Q: A phenylalanine on a target loop, with arginines nearby, marks this site on the DbpA RNA binding domain-containing protein from a Thermoleophilaceae bacterium.

The target is: MAPSEAEAAPETVPEPEPEPEPEPQETRRPRHTKPRRDLDPPASKLVIAAGRAHGVEPADIVSAIVDNSRLDGEDVRNVRVLERFSLVEVPADRAADVVSKVAGSEVRGVKLELEVANR

The starting nanobody is: EVQLQASGGGLVQAGGSLRLSCAASGRTSDILMMAWFRQAPGKEREFVTAIMWSGIPFSYTDSVKGRFTISRDNAKNTVYLEMNSLKPEDTAVYYCATVDGDKIPGDGVVGDYDYWGQGTQVTVSS

Co-folded model of the target and the binder:
């Protein structure tokens, strides 16, 4: 007669444990809370020479990019509007095209000048 | 965790010149741009000029156009402000500040600039 524990032994197996990998590769608590650049498509930052001093709001930046390029709104991320300029992220492989197509567009009476900030 | 060190201030007569430096250290790989601000006695801190980390100058406040030039030394993570034809009204503490590309809206971002240096005093005598 097997020990009574032997009958309970079955549960020892599915110890998938390991969430394992406490490694950071995809782990949860990446060393920073910044949004997952590790998991998102590569992005480039654009600097735009217009900000709150010109009456610009985040939606104005999104609209200017979407209306003048082939990006969707979800491709335009992390808009920061500062006093004299704005920052936005777009897919890295589209950044130069976005700059070319959006340059000279007018927002709030200001002609947009923009450049890729850091490649 | 970027540290900024502004230097180069001093006493100069009107019409003279100074060059300020702002050296960045720490996690500098994500810096997008650097700006100079100044604060005169009894006044609010005001924007002077900024430069993209790529080295392209960006916007000058009207009162310094044609007299101040911002530039960057790519090899040293250092930004310069060359100030020529100085006037007594340029007297102020000058500060540099950066915008960090790793900061996103809503991720603890407060204000327009993420890191600030200690100021350097510029005094222009008549």
């Amino acid at each position: 007669m097997a020990p009574s524990e032997a009958e309970a032994a079955p549960e020892t197996v599915p110890e998938p444990e390991p969430e394992p990998e406490p490694e950071p590769q995809e782990t949860r608590r990446p060393r920073h809370t910044k949004p997952r650049r590790d998991l998102d498509p590569p992005a480039s930052k654009l600097v735009i020479a217009a900000g709150r001093a010109h009456g610009v709001e985040p939606a104005d930046i999104v609209s200017a990019i979407v209306d003048n390029s082939r990006l969707d709104g979800e491709d335009v991320r992390n808009v920061r509007v500062l006093e004299r300029f704005s920052l936005v992220e777009v897919p890295a492989d589209r950044a130069a095209d976005v700059v070319s197509k959006v340059a000279g567009s007018e927002v709030r009476g200001v002609k947009l000048e923009l450049e890729v900030a850091n490649r | 965790e970027v540290q900024l060190q502004a230097s180069g201030g001093g006493l100069v007569q009107a019409g003279g010149s100074l060059r300020l430096s702002c050296a960045a250290s720490g996690r500098t790989s994500d810096i997008l741009m650097m700006a100079w601000f100044r604060q005169a006695p009894g006044k609010e801190r005001e924007f002077v000029t900024a430069i993209m980390w790529s080295g392209i100058p960006f916007s000058y406040t009207d009162s310094v156009k044609g007299r101040f030039t911002i530039s960057r030394d790519n090899a040293k993570n250092t930004v310069y402000l060359e100030m020529n034809s100085l006037k007594p009204e340029d007297t102020a503490v000058y500060y540099c500040a950066t915008v960090d590309g790793d900061k996103i809206p809503g991720d603890g971002v407060v204000g327009d600039y993420d890191y600030w240096g200690q100021g350097t005093q510029v005094t222009v005598s008549s």

Numbering runs sequentially along each chain, without an antibody scheme. How do the two meet?

A: All structures and binding effects here are computed rather than measured. The binder's Met33, Phe58, Val99 and Tyr113 surround that phenylalanine, Phe85, while its Asp112 forms a salt bridge with target Arg52.

Q: Good or bad for binding: alanine in place of Gly101, valine in place of Ile104 and glutamate in place of Val109, all in CDR3?

A: Good, by prediction, and this mutant becomes the current lead. Ala101 gains a backbone hydrogen bond to target Lys45, and Val104 settles against target Asn78, while Glu109 has no stable partner. Alanine may stiffen the loop, but no substitution can be credited alone.

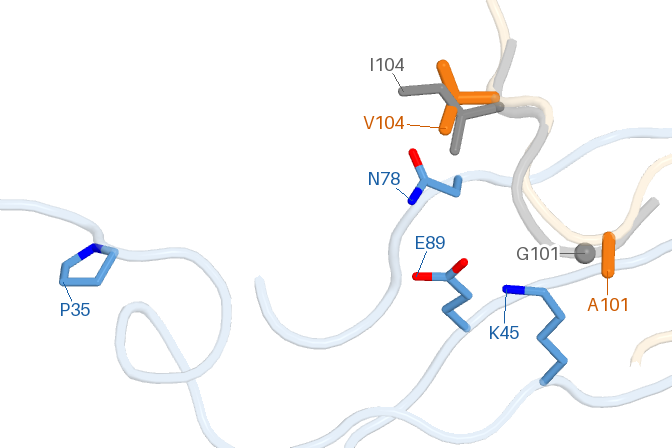
Alanine replaces Gly101 and valine replaces Ile104 near target Lys45 and Asn78, with old side chains gray, new ones orange and target residues blue. These views use one predicted model apiece and draw its polar contacts as dashes; the text counts only contacts that most of the models share.

Q: Is arginine in place of Trp53, in CDR2, deleterious?

A: Yes, severely so in the model. Tryptophan has no lasting target contact, whereas arginine makes a backbone hydrogen bond to target Glu115 and touches Asn118. However, the pose shifts and binder Leu32 leaves target Leu87. The tryptophan may help shape its own loop.

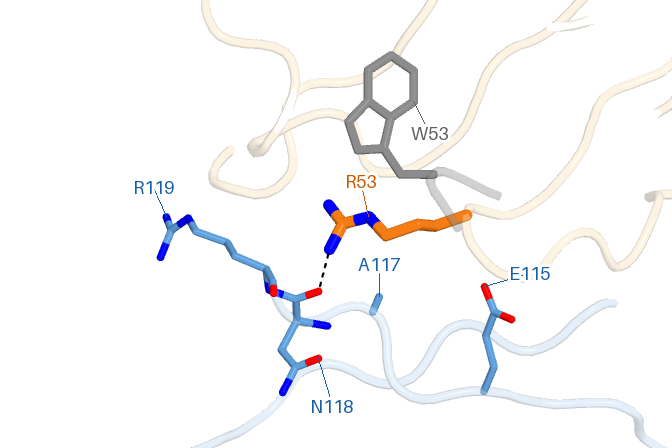
Arginine replaces Trp53 near target Glu115 and Asn118.

Q: If the current lead acquires that arginine plus isoleucine in place of Leu32, which way does binding move?

A: Downward, the model predicts. In CDR1, Ile32 keeps leucine's contacts with target Leu87 and Ala117 but loses Lys45. Arg53 again bonds to target Glu115, while CDR3 gives up contacts with target Arg80.

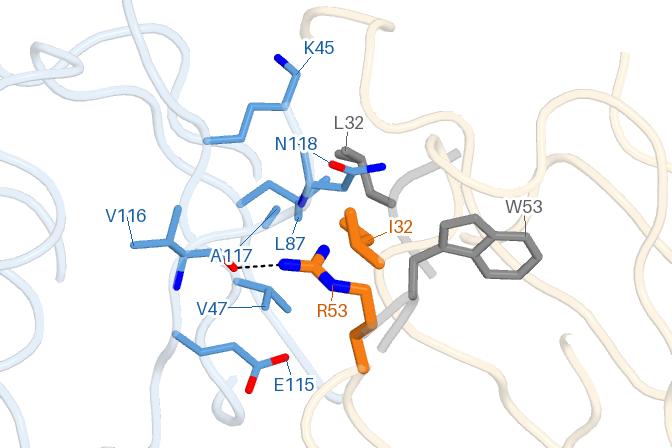
Isoleucine replaces Leu32 and arginine replaces Trp53 near target Leu87, Glu115 and Ala117.

Q: Good or bad: arginine in place of Pro105, in CDR3?

A: Good, as predicted, and it joins the current lead. Proline's packing against target Asn78 and Arg80 gives way to a positive charge near Arg80, which hardly explains a gain. The backbone hydrogen bond of binder Ala101 moves from target Lys45 to Arg80, so removing the rigid proline may let the loop settle better.

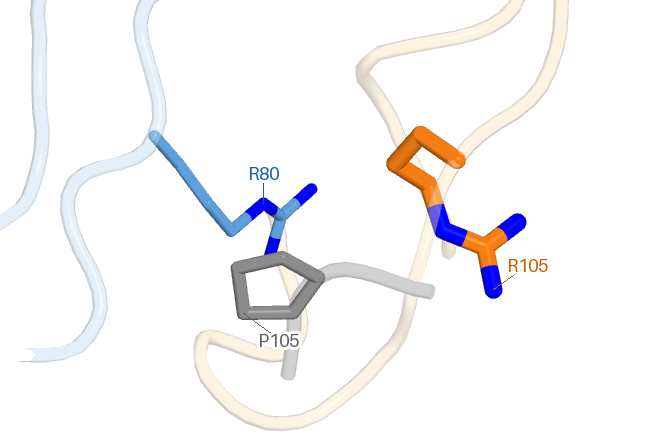
Arginine replaces Pro105 near target Arg80, with the old binder overlaid on the new pose.

Q: Is serine in place of Asp30, with glycine in place of Tyr113, deleterious?

A: Yes, the predicted loss is large. Position 30 in CDR1 goes from no stable contact to grazing target Arg119. Glycine removes the CDR3 ring resting on target Phe85, the pose shifts, and backbone bonds to target Arg80 disappear. The missing ring is the likelier cause.

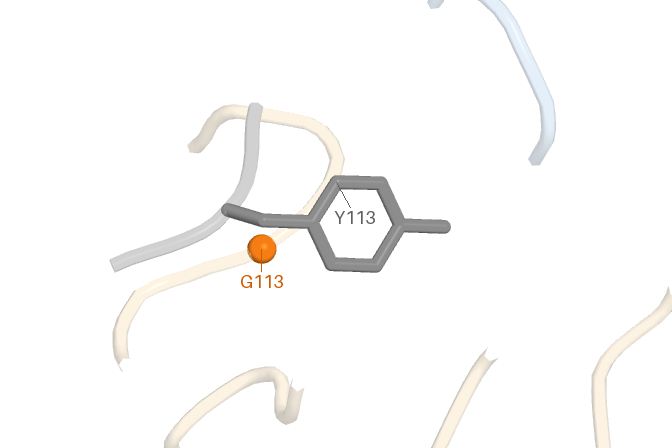
Glycine replaces Tyr113, with the old binder overlaid on the new pose.

Q: Where does binding go with glutamate in place of Asp100 and aspartate in place of Lys103?

A: Sharply downward, by prediction. Both original residues make backbone hydrogen bonds to target Arg80, and these vanish along with that of binder Ala101. An extra acid might seem to suit an arginine, but backbone placement appears to matter more.

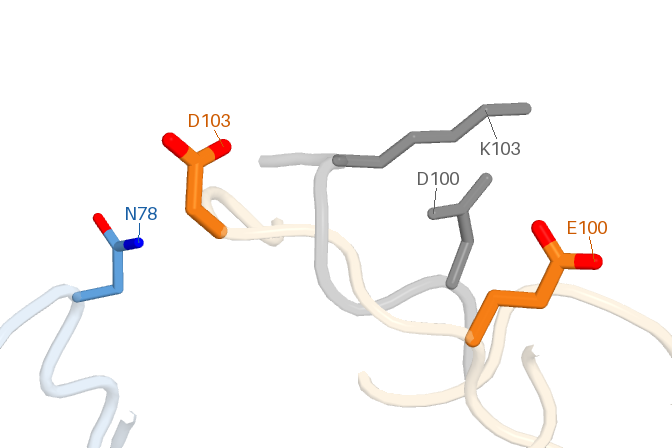
Glutamate replaces Asp100 and aspartate replaces Lys103 near target Asn78, with the old binder overlaid on the new pose.

Q: Good or bad: valine in place of Pro57, in CDR2?

A: Very bad, in the model. Neither residue holds a target contact, yet binder Ala101 and Lys103 lose their backbone bonds to target Arg80. Local contacts do not explain this; proline may maintain a shape that seats the whole binder.

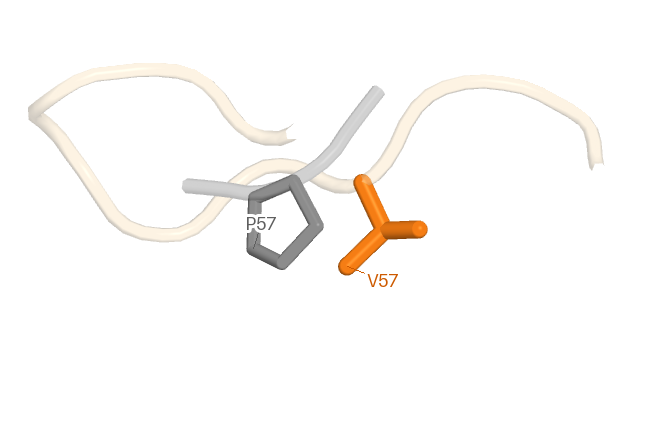
Valine replaces binder Pro57.

Q: Is it deleterious to combine isoleucine in place of Met33, proline in place of Ile56 and aspartate in place of Lys103?

A: Yes, a steep loss is predicted. Ile33 keeps target Phe85 and adds Val47, and Pro56 presses closer to target Glu115. But the pose shifts, binder Ser54 loses a hydrogen bond to that glutamate, and position 103 loses its bond to target Arg80. The blame cannot be divided.

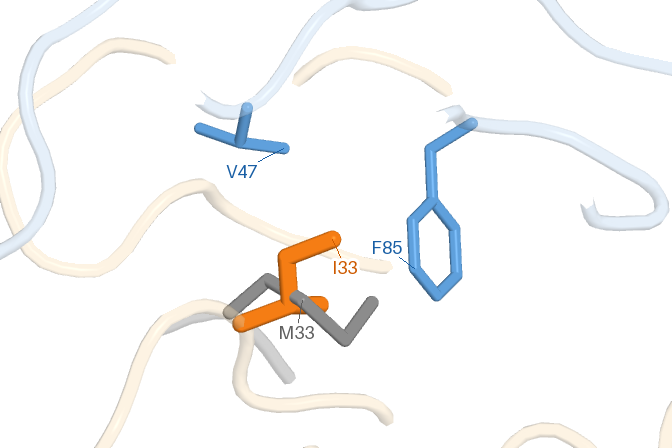
Isoleucine replaces Met33 beside target Val47 and Phe85.

Q: Suppose the current lead acquires tryptophan in place of Asp102 and glycine in place of Asp112. Which way does binding move?

A: Far downward, the model suggests, though it cannot place this mutant reliably. In the current lead, Asp102 pairs with target Lys45, while Asp112 pairs with target Arg52, touches Leu82 and bonds to the Glu83 backbone. Losing both acids plausibly unmoors CDR3.

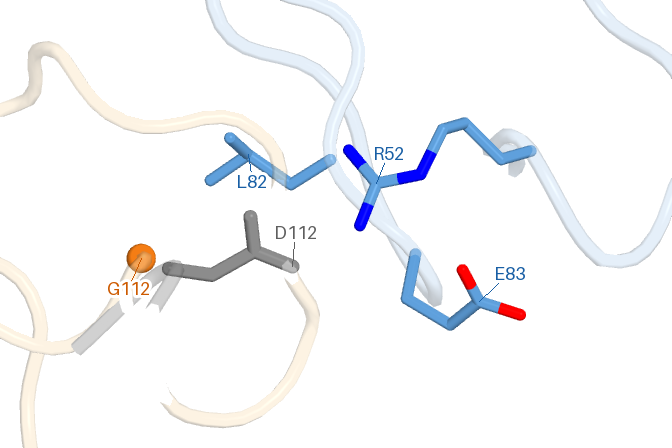
Glycine replaces Asp112 near target Arg52, Leu82 and Glu83, with the mutant overlaid on the earlier pose.

Q: Good or bad: isoleucine in place of Leu32 with valine in place of Met33?

A: Good, by prediction, and both enter the current lead. Ile32 retains target Leu87 and Ala117 while releasing Lys45, and Val33 stays on target Phe85. Binder Met52 now reaches target Ala49. Compact, branched side chains may let this hydrophobic patch fit more closely, though the credit belongs to the pair.

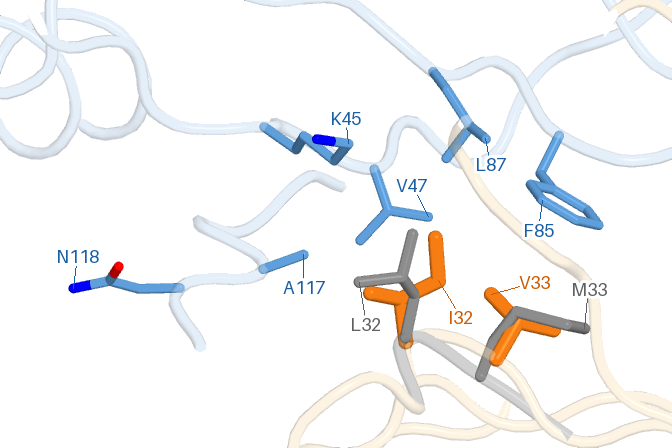
Isoleucine replaces Leu32 and valine replaces Met33 near target Phe85, Leu87 and Ala117.

Q: Is phenylalanine in place of Val99, with leucine in place of Asp102, deleterious?

A: Yes, strongly so in the prediction. Position 99 still meets target Phe85, but binder Tyr113 no longer does, perhaps through crowding. Leucine cannot keep the salt bridge to target Lys45. Either substitution could be responsible.

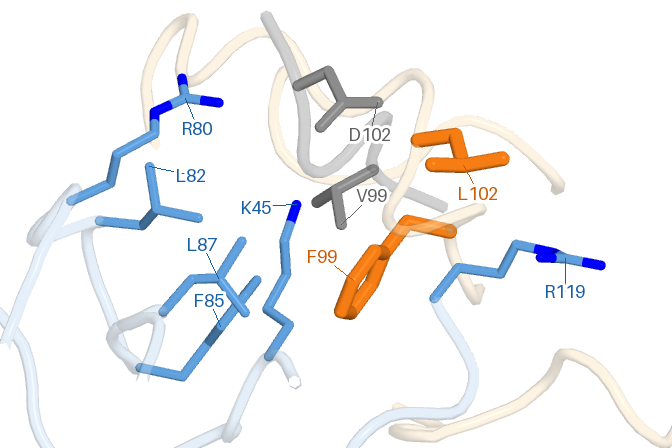
Phenylalanine replaces Val99 and leucine replaces Asp102 near target Phe85 and Lys45.

Q: Which way does binding go with arginine in place of Trp53 and threonine in place of Ile56?

A: Downward, as modelled. Where tryptophan only brushes target Glu115, arginine makes a backbone bond to it and reaches Asn118. Thr56 keeps a faint contact with target Glu113 but drops Glu115. Arginine's added contacts again seem insufficient.

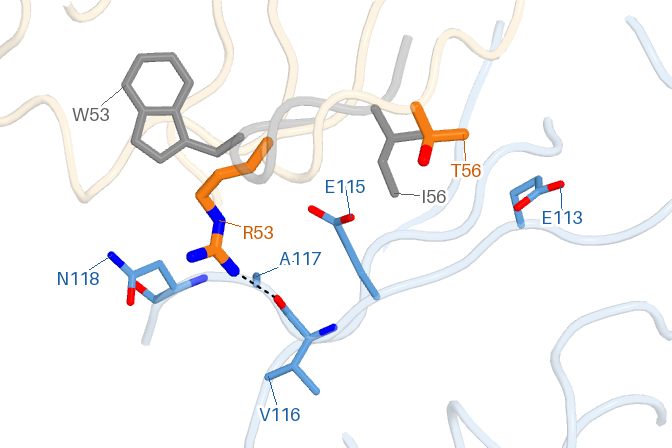
Arginine replaces Trp53 and threonine replaces Ile56 near target Glu113, Glu115 and Asn118.

Q: Good or bad: leucine in place of Phe58, in CDR2?

A: Very bad, by prediction. The ring spans target Ala49, Arg84 and Phe85, whereas leucine reaches only Phe85. Binder Met52 also loses target Ala49 and Glu113. This spot appears to need a broad, flat side chain as well as a hydrophobic one.

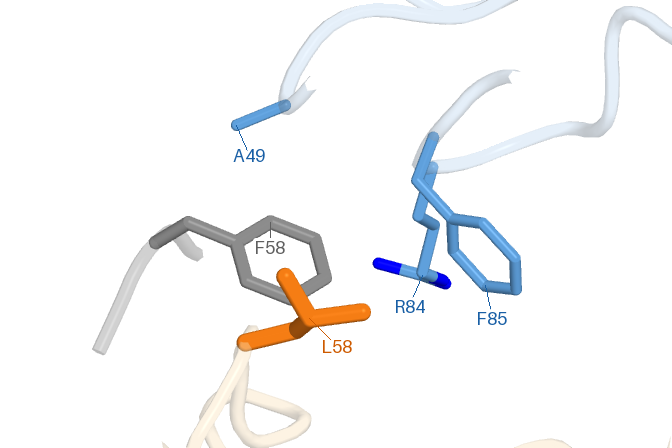
Leucine replaces Phe58 beside target Ala49, Arg84 and Phe85.

Q: Is a mutant with leucine in place of Ile31, arginine in place of Trp53 and serine in place of Gly111 deleterious?

A: Yes, predicted binding falls. Binder positions 31 and 111 lack stable target contacts before and after, and Arg53 again engages target Glu115 and Asn118. These contacts do not explain the decline.

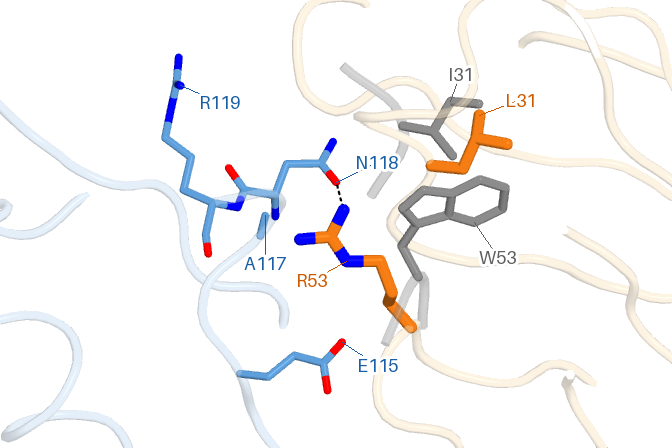
Arginine replaces Trp53 and leucine replaces Ile31, shown with target Glu115 and Asn118.

Q: And which direction with only arginine in place of Trp53 and serine in place of Gly111?

A: Downward again, in the model. Arg53 trades tryptophan's light touch for hydrogen bonds with target Glu115 and the Ala117 backbone, while Ser111 finds no partner. Every mutant with this arginine falls behind, which points to it as the liability.

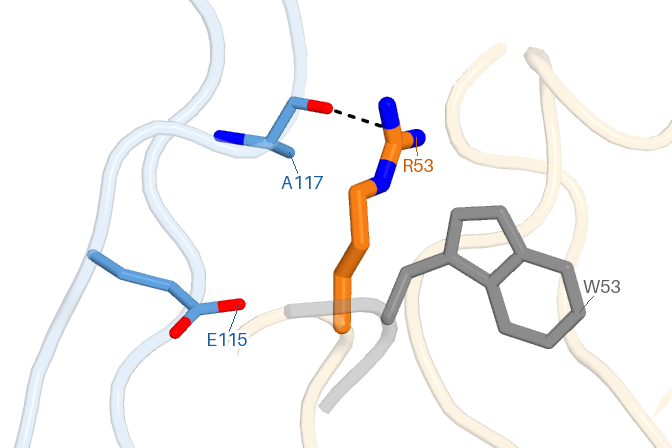
Arginine replaces Trp53 near target Glu115 and Ala117.

Q: Good or bad: valine in place of Ile32, threonine in place of Pro57 and arginine in place of Asp102?

A: Very bad, the model predicts. Val32 adds contact with target Lys45, and Thr57 gains a hydrogen bond to target Glu115. However, reversing the charge at 102 breaks the Lys45 salt bridge, binder Ser54 loses its backbone bond to Glu115, and binder Phe58 leaves target Ala49. The lost acid and proline are both suspects.

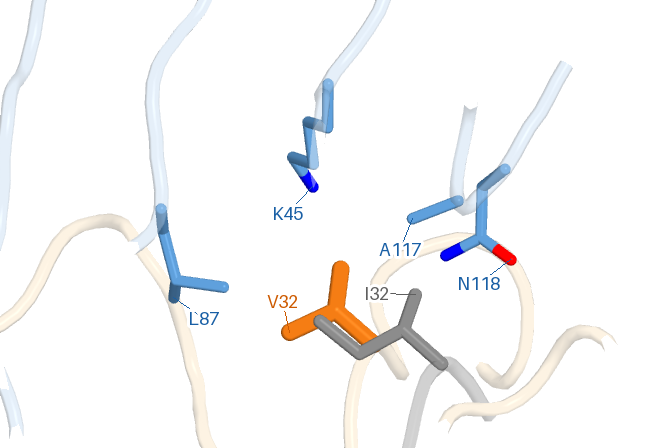
Valine replaces Ile32 near target Lys45, Leu87 and Ala117.

Q: Which design comes out best overall?

A: The current lead, carrying Ile32, Val33, Ala101, Val104, Arg105 and Glu109. It is predicted to bind far better than the start, with a confidently modelled interface in which Glu109 now forms a salt bridge with target Arg84.

Its sequence is: EVQLQASGGGLVQAGGSLRLSCAASGRTSDIIVMAWFRQAPGKEREFVTAIMWSGIPFSYTDSVKGRFTISRDNAKNTVYLEMNSLKPEDTAVYYCATVDADKVRGDGEVGDYDYWGQGTQVTVSS

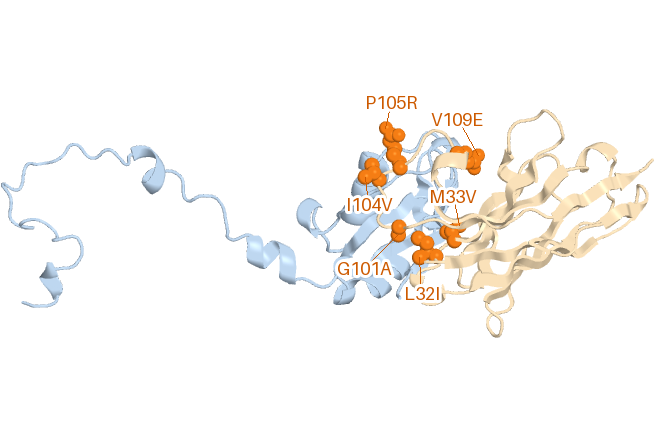
The final complex shows the target in pale blue and the binder in pale orange, with side chains that differ from the start as orange spheres.

Q: What does this target want from a binder?

A: The predictions favor a hydrophobic collar around target Phe85, with compact side chains at binder positions 33 and 99 and aromatic rings at 58 and 113, extended by Ile32 and Met52. Around it, they favor binder aspartates at 102 and 112 facing target Lys45 and Arg52, binder Ser54 bonding to target Glu115, and a CDR3 backbone that meets target Arg80, with arginine preferred to proline at 105.

They also favor keeping binder Trp53 and Pro57, despite their scant target contact. They argue against arginine at 53, valine at 57 and leucine at 58 and, less directly because those mutants combine substitutions, against aspartate at 103, bulk at 99, or removing Tyr113 or the paired aspartates.